# Nanobody variants against a putative GNAT-family acetyltransferase

The target is a putative GNAT-family acetyltransferase from Lactobacillales, and the sequence used may be one domain of it. The binding site spans strands, helices and loops, mixing hydrophobic side chains with polar and charged ones. The binder is a 118-residue nanobody.

Target sequence: MLEQAFQHSLFTVSAYDGEQLVGLLRAVGDGFSSVFIQDLLVFPSYQRQGIGRELVRQTLETFADVYQIQLVTEQSDKNLAFYRSLGFRELSDLNCTGLIYIGKSY

Starting design: EVQLVESGGGLVQPGGSLTLSCAASGSFFRIIAYAWYRQAPGKKRELVAGIIGDGGAFFADSVKGRFTISRDNAKNSVYLQMNSLRAEDTAVYYCAVARRFMADSFHWGQGTLVTVSS

Co-folded model of the target and the binder:
């Protein structure tokens, strides 16, 4: 259930416009050796205002001492430029790759 | 690439009800949020309702108490129940979805027309 997953997250940070939720970042992991940014979203009417950048920035600051901070994102020039500007590198640049098990529905 | 199929639009009298549906297909990644937007002629596209996870629903003030939103994760579908419809609810209604691992990305449907008229 998505609700249970949200309740068992290591870290969440939310953005509000007044009382209206407009963006969310959810991270999982042990908080010491590894943090994985599982979800990042900004509602369409609030995009291109720096909200996504601020959510990631706060996450990186919170986990500044964690050895590995990782995510998966759609492979597009826009998304890659966004995350590179925040200090991320593609795993292929480090002679690594990501794998996902496809024997289930996601 | 995710594909969205919206349905349920049509002509309805004031005070009537409609249920809009949006089914997503072709996504390997879980859909974490759905939103419904609407655009009336000559107006900006505006948020109607959204849902994050199984229970984080949000509504525009103009539809609170009249509309409800629900999702069926097994069918990758979202539903907008519209009750007590008014002429000002006339618009093209768009489904938008956010997938896991996507920064600031929503994918949009092509829209379904709702006309509220006597």
């Amino acid at each position: 259930m998505l609700e249970q997953a949200f309740q068992h997250s290591l870290f969440t940070v939310s953005a509000y416009d007044g009382e209206q939720l407009v963006g969310l970042l959810r991270a999982v992991g042990d908080g010491f050796s590894s943090v994985f940014i599982q979800d990042l979203l900004v509602f369409p009417s609030y995009q291109r205002q720096g909200i996504g950048r601020e959510l990631v920035r706060q996450t990186l600051e919170t986990f500044a001492d964690v050895y590995q901070i990782q995510l998966v994102t759609e492979q597009s020039d826009k998304n890659l430029a966004f995350y590179r500007s925040l200090g991320f590198r593609e795993l292929s640049d480090l002679n690594c790759t990501g794998l996902i098990y496809i024997g289930k529905s996601y | 690439e995710v594909q969205l199929v919206e349905s349920g639009g049509g002509l309805v009298q004031p005070g009537g009800s409609l249920t809009l549906s949006c089914a997503a297909s072709g996504s390997f990644f879980r859909i974490i949020a759905y939103a419904w937007y609407r655009q009336a002629p000559g107006k900006k596209r505006e948020l109607v309702a959204g849902i994050i996870g199984d229970g984080g629903a949000f509504f525009a003030d103009s539809v609170k108490g009249r509309f409800t939103i629900s999702r069926d994760n097994a069918k990758n579908s979202v539903y907008l129940q519209m009750n007590s419809l008014r002429a000002e609810d006339t618009a093209v209604y768009y489904c938008a979805v956010a997938r896991r691992f996507m920064a600031d990305s929503f994918h949009w449907g092509q829209g379904t027309l709702v006309t509220v008229s006597s």

Every structure and effect reported here rests on a computed prediction of the interface, not on measurement. Numbering is sequential along each chain and follows no antibody scheme. Residues belong to the binder unless marked as the target's.

Each round mutates the running best, initially the starting design, and mutations carry forward only where stated.

## The binding loops and the CDR2 flank

Round 1 combines Asp54 to Arg in CDR2 with Ser105 to Gly in CDR3. Asp54 grazes target Met1, Leu2 and Glu3, and Ser105 grazes target Glu74 and Asn79. The pair is predicted to weaken binding greatly. No reliable pose emerges, so the contacts offer no explanation, and neither mutation can be singled out.

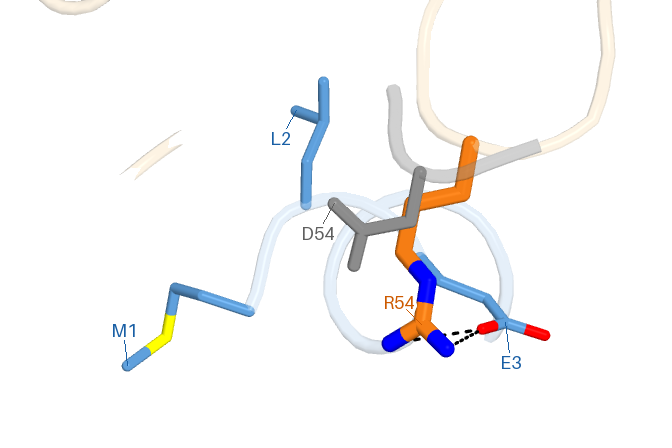
Asp54 to Arg beside target Met1, Leu2 and Glu3, with the old side chain gray, the new one orange and target residues blue. In every panel, a dashed line is a polar contact in that particular model; a bond that most other predictions lack is treated as absent in the text.

Round 2 changes Phe29 to Tyr in CDR1, where the ring brushes target Ile100. Carrying this mutation, the binder forms a predicted interaction far weaker than that of the running best. The variant cannot be placed with confidence, leaving it unclear why one added hydroxyl costs so much.

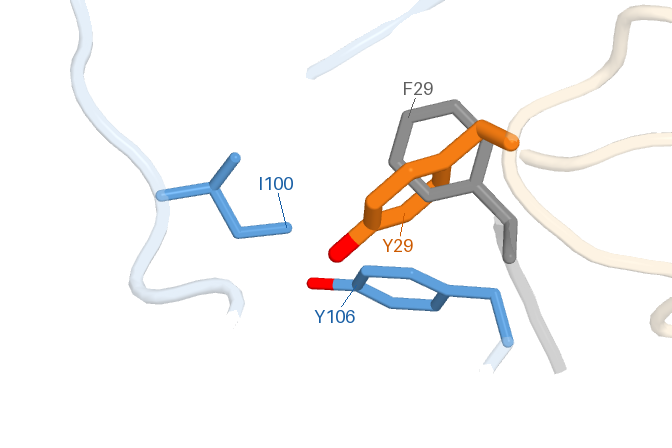
Phe29 to Tyr, with target Ile100 and Tyr106.

Round 3 changes Phe58 to Ser in CDR2, where the ring rests against target Leu21 and Phe43. The binder bearing Ser58 is predicted to outperform the running best by a wide margin and replaces it. Serine contacts target Gln20 and Leu21 and hydrogen-bonds to the latter's backbone. Framework Leu47 now reaches target Phe43 and Tyr46, and Phe28 meets target Tyr106. A small polar residue probably lets the surfaces settle closer while satisfying an exposed backbone group.

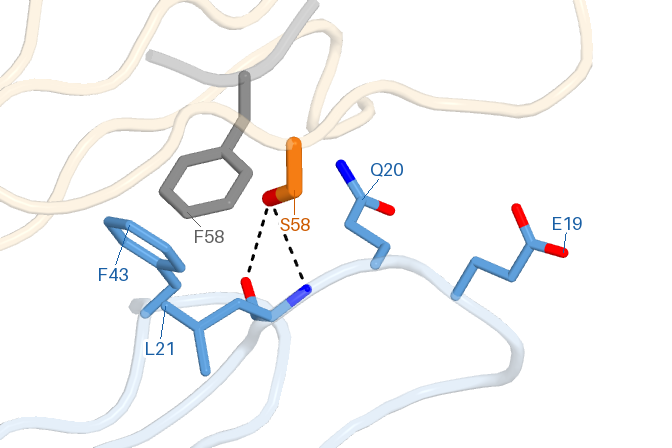
Phe58 to Ser, with target Glu19, Gln20, Leu21 and Phe43.

## CDR3 and the interface rim

Round 4 changes Phe101 to Pro in CDR3. Phe101 lies against target Phe36, Gln38 and Val72, and its backbone hydrogen-bonds to that of target Glu74. As a variant of the running best, this is a weaker predicted binder. Proline contacts only target Val72 and Thr73, although Asp54 gains contacts with target Leu2 and Glu3, and Arg99 forms a salt bridge with target Glu74. Losing the aromatic ring and the backbone bond likely outweighs these gains.

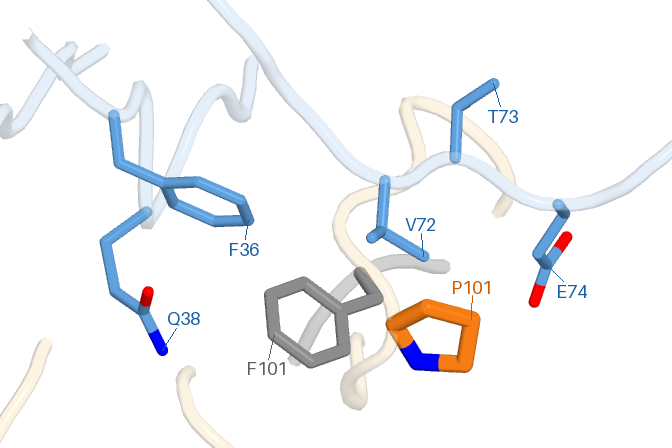
Phe101 to Pro, with target Phe36, Gln38, Val72, Thr73 and Glu74.

Round 5 changes Arg100 to Gly. The arginine forms a salt bridge with target Asp39 and leans on target Gln38, near the like charge of target Arg26. The mutation greatly weakens modelled binding. Glycine scarcely reaches either partner, and although Phe29 gains target Ile100, Phe28, Leu47 and Phe101 lose target Tyr106, Tyr46 and Phe36, respectively. Arginine appears to anchor the loop despite the nearby positive charge.

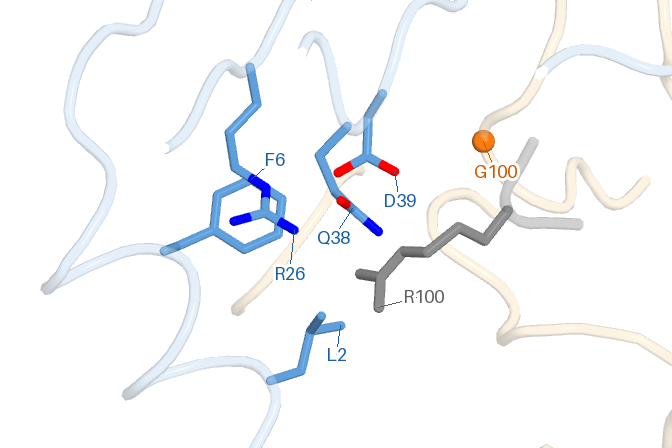
Arg100 to Gly, with target Arg26, Gln38 and Asp39.

Round 6 changes Asp104 to Thr. The aspartate hydrogen-bonds to target Asn79 and sits near target Glu74, which is also negative. With threonine, the computed interaction roughly matches that of the running best. The hydrogen bond persists, and Asp54 gains one to the backbone of target Glu3. Relieving the charge repulsion seems insufficient by itself.

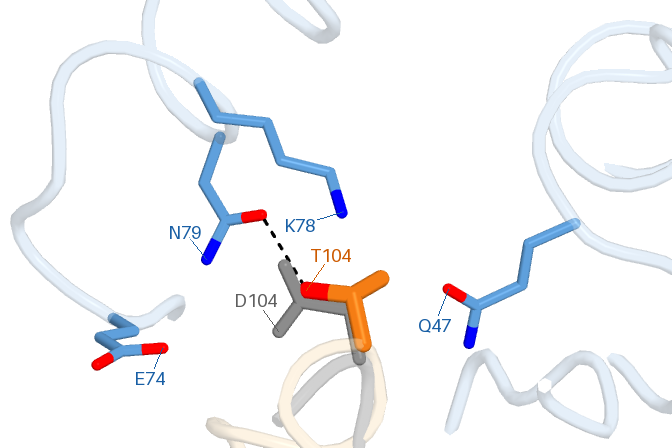
Asp104 to Thr, with target Gln47, Glu74, Lys78 and Asn79.

Round 7 changes Phe59 to Tyr in CDR2, where the ring only skims target Gln20. The binder bearing Tyr59 is predicted to perform much like the running best. Tyrosine makes the same faint contact, while Ile32 loses its packing against target Leu41. The position is probably too peripheral for the hydroxyl to matter.

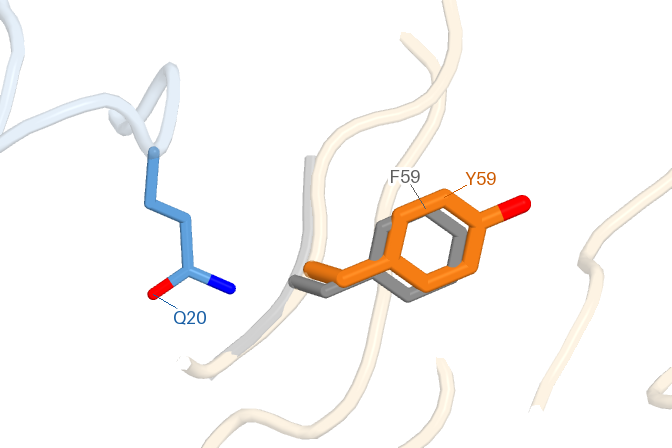
Phe59 to Tyr, with target Gln20.

Round 8 changes Phe101 to Arg, replacing the ring that contacts target Phe36, Gln38 and Val72. This variant is expected to be a weaker binder than the running best. Arginine retains only target Val72 and loses the backbone bond to target Glu74. Neighbouring Arg100 parts from target Gln38 and Asp39, and Ile32 shifts from target Leu41 to target Leu2 and Phe6. As with proline, the result suggests that this largely hydrophobic patch prefers an aromatic ring.

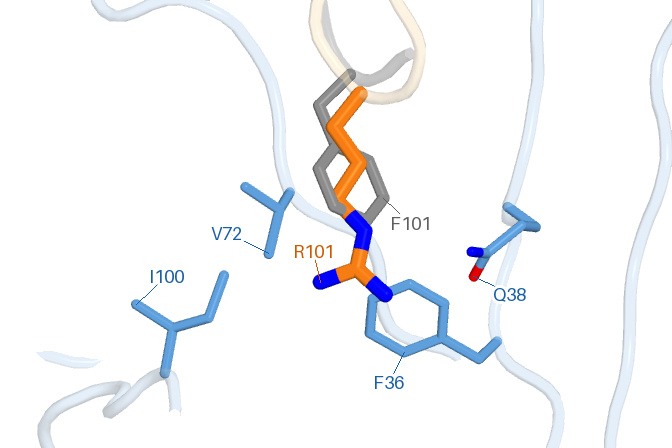
Phe101 to Arg, with target Phe36, Gln38, Val72 and Ile100.

Round 9 changes Asp104 to His, again replacing the acid that bonds to target Asn79 near target Glu74. The mutation strengthens predicted binding and joins Ser58 in the running best. The backbone of His104 hydrogen-bonds to target Gln47, while Phe28 loses target Tyr106. Because threonine also removes the negative charge without benefit, histidine's shape may help seat the loop, though the contacts do not settle this.

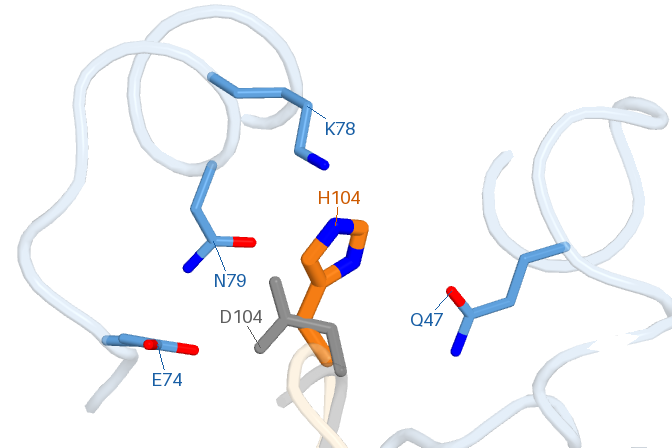
Asp104 to His, with target Gln47, Glu74, Lys78 and Asn79.

## Around the target's strands and Phe43

Round 10 changes Tyr34 to Arg in CDR1, where the tyrosine lightly touches target Phe43. Carrying Arg34, the binder forms a weaker modelled interaction than the running best does. Arginine keeps the same marginal contact, so the contacts do not account for the decline.

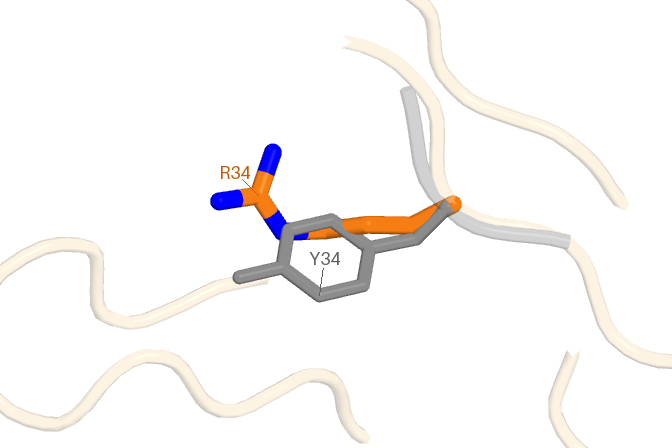
Tyr34 to Arg, with no target residue close enough to be drawn.

Round 11 combines Phe29 to Leu with Ser58 to Pro. Phe29 brushes target Ile100, while Ser58 contacts target Gln20 and Leu21 and bonds to the latter's backbone. The binder bearing both is predicted to fall far below the running best. Leu29 grazes target Tyr106, Pro58 makes no consistent contact, and Phe106 replaces Ile32 against target Leu41. Loss of the serine hydrogen bond is a plausible cause, but the two mutations are not tested separately.

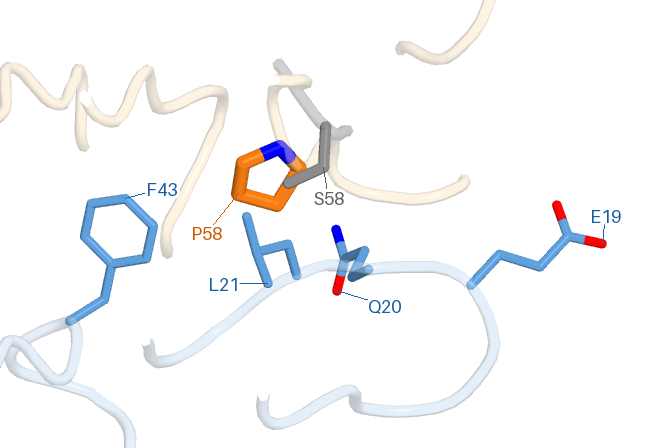
Ser58 to Pro, with target Glu19, Gln20, Leu21 and Phe43.

Round 12 repeats Arg100 to Gly, now alongside His104, removing the side chain that engages target Gln38 and Asp39. The variant is a weaker predicted binder than the running best. Gly100 forms a backbone-to-backbone hydrogen bond with target Leu40, which Ala103 also contacts. However, Phe101 loses target Phe36 and its backbone bond to target Glu74, and Leu47 loses target Tyr46. The loop seems to rearrange without making up for the salt bridge.

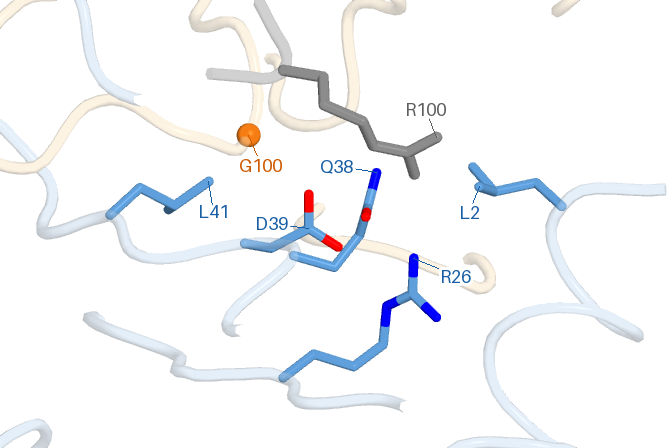
Arg100 to Gly, with target Arg26, Gln38, Asp39 and Leu41.

Round 13 changes Ser105 to Phe, at a position that now hydrogen-bonds to target Glu74. The mutation is computed to weaken binding. Phenylalanine only grazes that glutamate, and the likely cost is the exchange of a hydroxyl for a nonpolar ring beside a carboxylate.

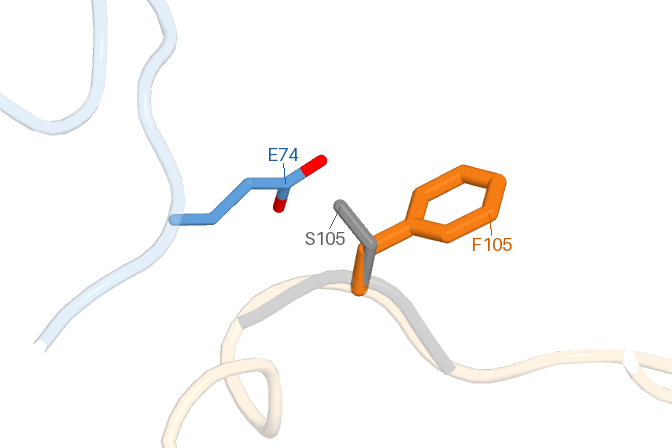
Ser105 to Phe, with target Glu74.

Round 14 combines Ile51 to Pro with Gly56 to Pro in CDR2. The original residues make slight contact with target Phe43 and Leu21, respectively. Carrying both prolines, the binder forms a predicted interaction far weaker than that of the running best. There is no dependable pose to inspect. Proline restricts the backbone and removes an amide hydrogen, so either mutation might distort CDR2.

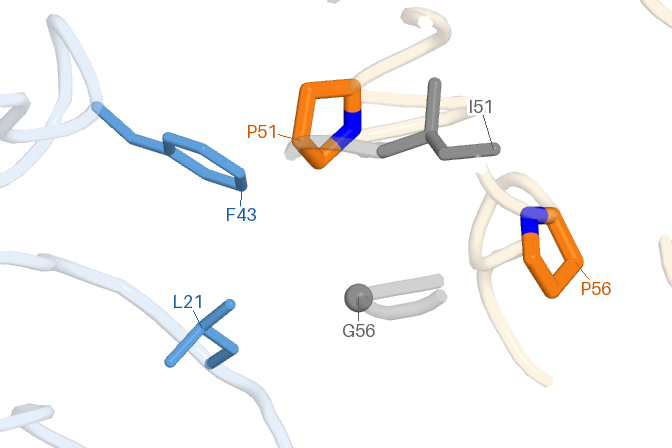
Ile51 to Pro and Gly56 to Pro, with target Leu21 and Phe43.

Round 15 combines Gly56 to Arg with Phe106 to Trp. Gly56 skims target Leu21, and Phe106 in CDR3 rests on target Phe43 and Pro44. The binder bearing both is predicted to outperform the running best, and both carry forward. Arg56 hydrogen-bonds to target Ser14 and Tyr16. Trp106 keeps the old contacts and adds target Val42, bonding to its backbone, presumably through the indole NH that phenylalanine lacks. Framework Arg71 gains a salt bridge with target Glu3, while Asp54 loses its packing there and Ile52 loses target Leu41. Either residue's new hydrogen bonds could explain the gain.

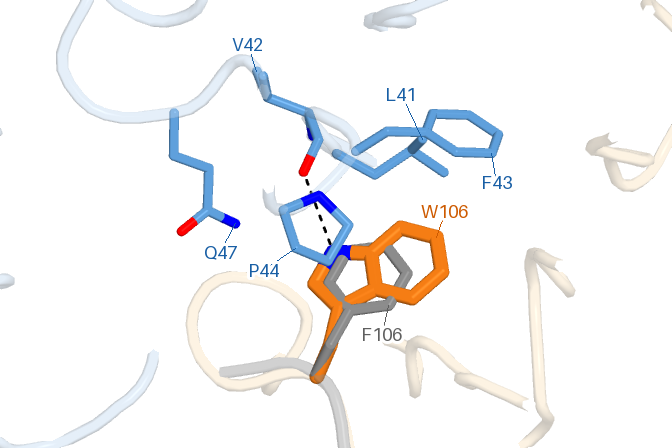
Phe106 to Trp, with target Leu41, Val42, Phe43, Pro44 and Gln47.

## The periphery and the target's N-terminal helix

Round 16 repeats Phe59 to Tyr, with the ring still just touching target Gln20. As a variant of the running best, it is predicted to be about equally effective. His104 gains packing and a hydrogen bond with target Asn79, but Tyr59 itself finds no new partner, again suggesting a peripheral role.

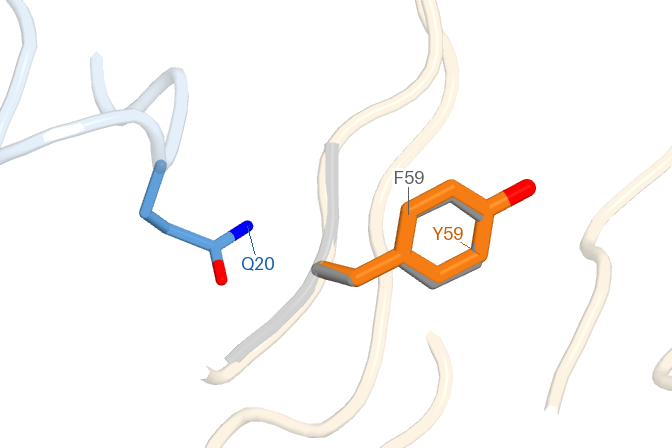
Phe59 to Tyr beside target Gln20.

Round 17 combines Phe28 to Ile in CDR1 with Gly53 to Ser in CDR2. Phe28 now lies against target Ile102 and Tyr106, and Gly53 grazes target Leu2, Glu3 and Phe6. The pair leaves predicted binding essentially unchanged. Ile28 keeps only a faint contact with target Ile102, while Ser53 settles against target Leu2. The effects may cancel, or both may be small.

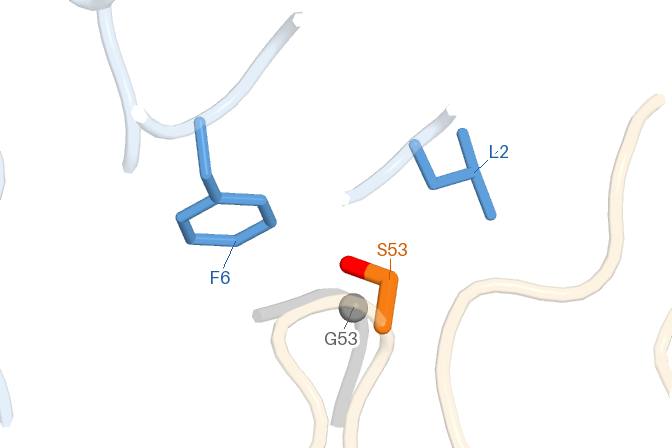
Gly53 to Ser, with target Leu2 and Phe6.

Round 18 combines Gly53 to Ser with Arg100 to Gly. Gly53 skims the target's N-terminal helix, and Arg100 engages target Gln38 and Asp39. Carrying both mutations, the binder forms a modelled interaction far weaker than that of the running best. Ser53 contacts target Leu2 and Phe6, but Gly100 hardly reaches target Asp39. Arg30 loses target Leu2, Arg71 its salt bridge with target Glu3, and Ser105 its backbone bond to target Glu74. Removal of Arg100 is the likelier cause, since it is unfavorable alone in rounds 5 and 12.

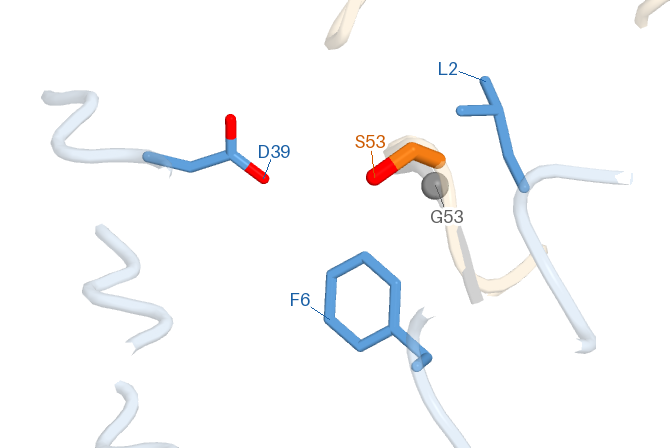
Gly53 to Ser, with target Leu2, Phe6 and Asp39.

## The interface as a whole

The best design overall comes from round 15 and carries Gly56 to Arg, Phe58 to Ser, Asp104 to His and Phe106 to Trp. It is predicted to bind far better than the starting design, and its interface is modelled with confidence.

Final design: EVQLVESGGGLVQPGGSLTLSCAASGSFFRIIAYAWYRQAPGKKRELVAGIIGDGRASFADSVKGRFTISRDNAKNSVYLQMNSLRAEDTAVYYCAVARRFMAHSWHWGQGTLVTVSS

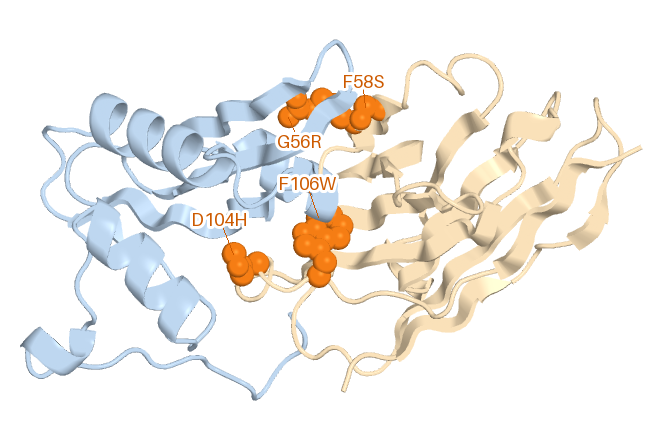
The final complex, with the target pale blue, the binder pale orange and side chains that differ from the start as orange spheres.

The predictions favor a binder that covers target Leu21, Leu41, Phe43 and Pro44 with hydrophobic and aromatic side chains, supplied here by residues including Ile32, Tyr37, Leu47, Ile52, Trp106 and Trp108. Beside this patch, position 58 does best with a small hydrogen-bonding serine facing the backbone of target Leu21.

In CDR3, they favor arginine at 100 for target Asp39, an aromatic ring at 101 for target Phe36 and Val72, histidine at 104, and a small hydroxyl-bearing residue at 105 for target Glu74. Arg56 and Trp106, both able to donate hydrogen bonds, are supported as a pair. Position 59 accepts phenylalanine or tyrosine.

The predictions disfavor glycine at 100, proline or arginine at 101, phenylalanine at 58 or 105, tyrosine at 29 and arginine at 34. CDR2 prolines, and Arg54 together with Gly105, also look best avoided, although that evidence comes only from paired mutations.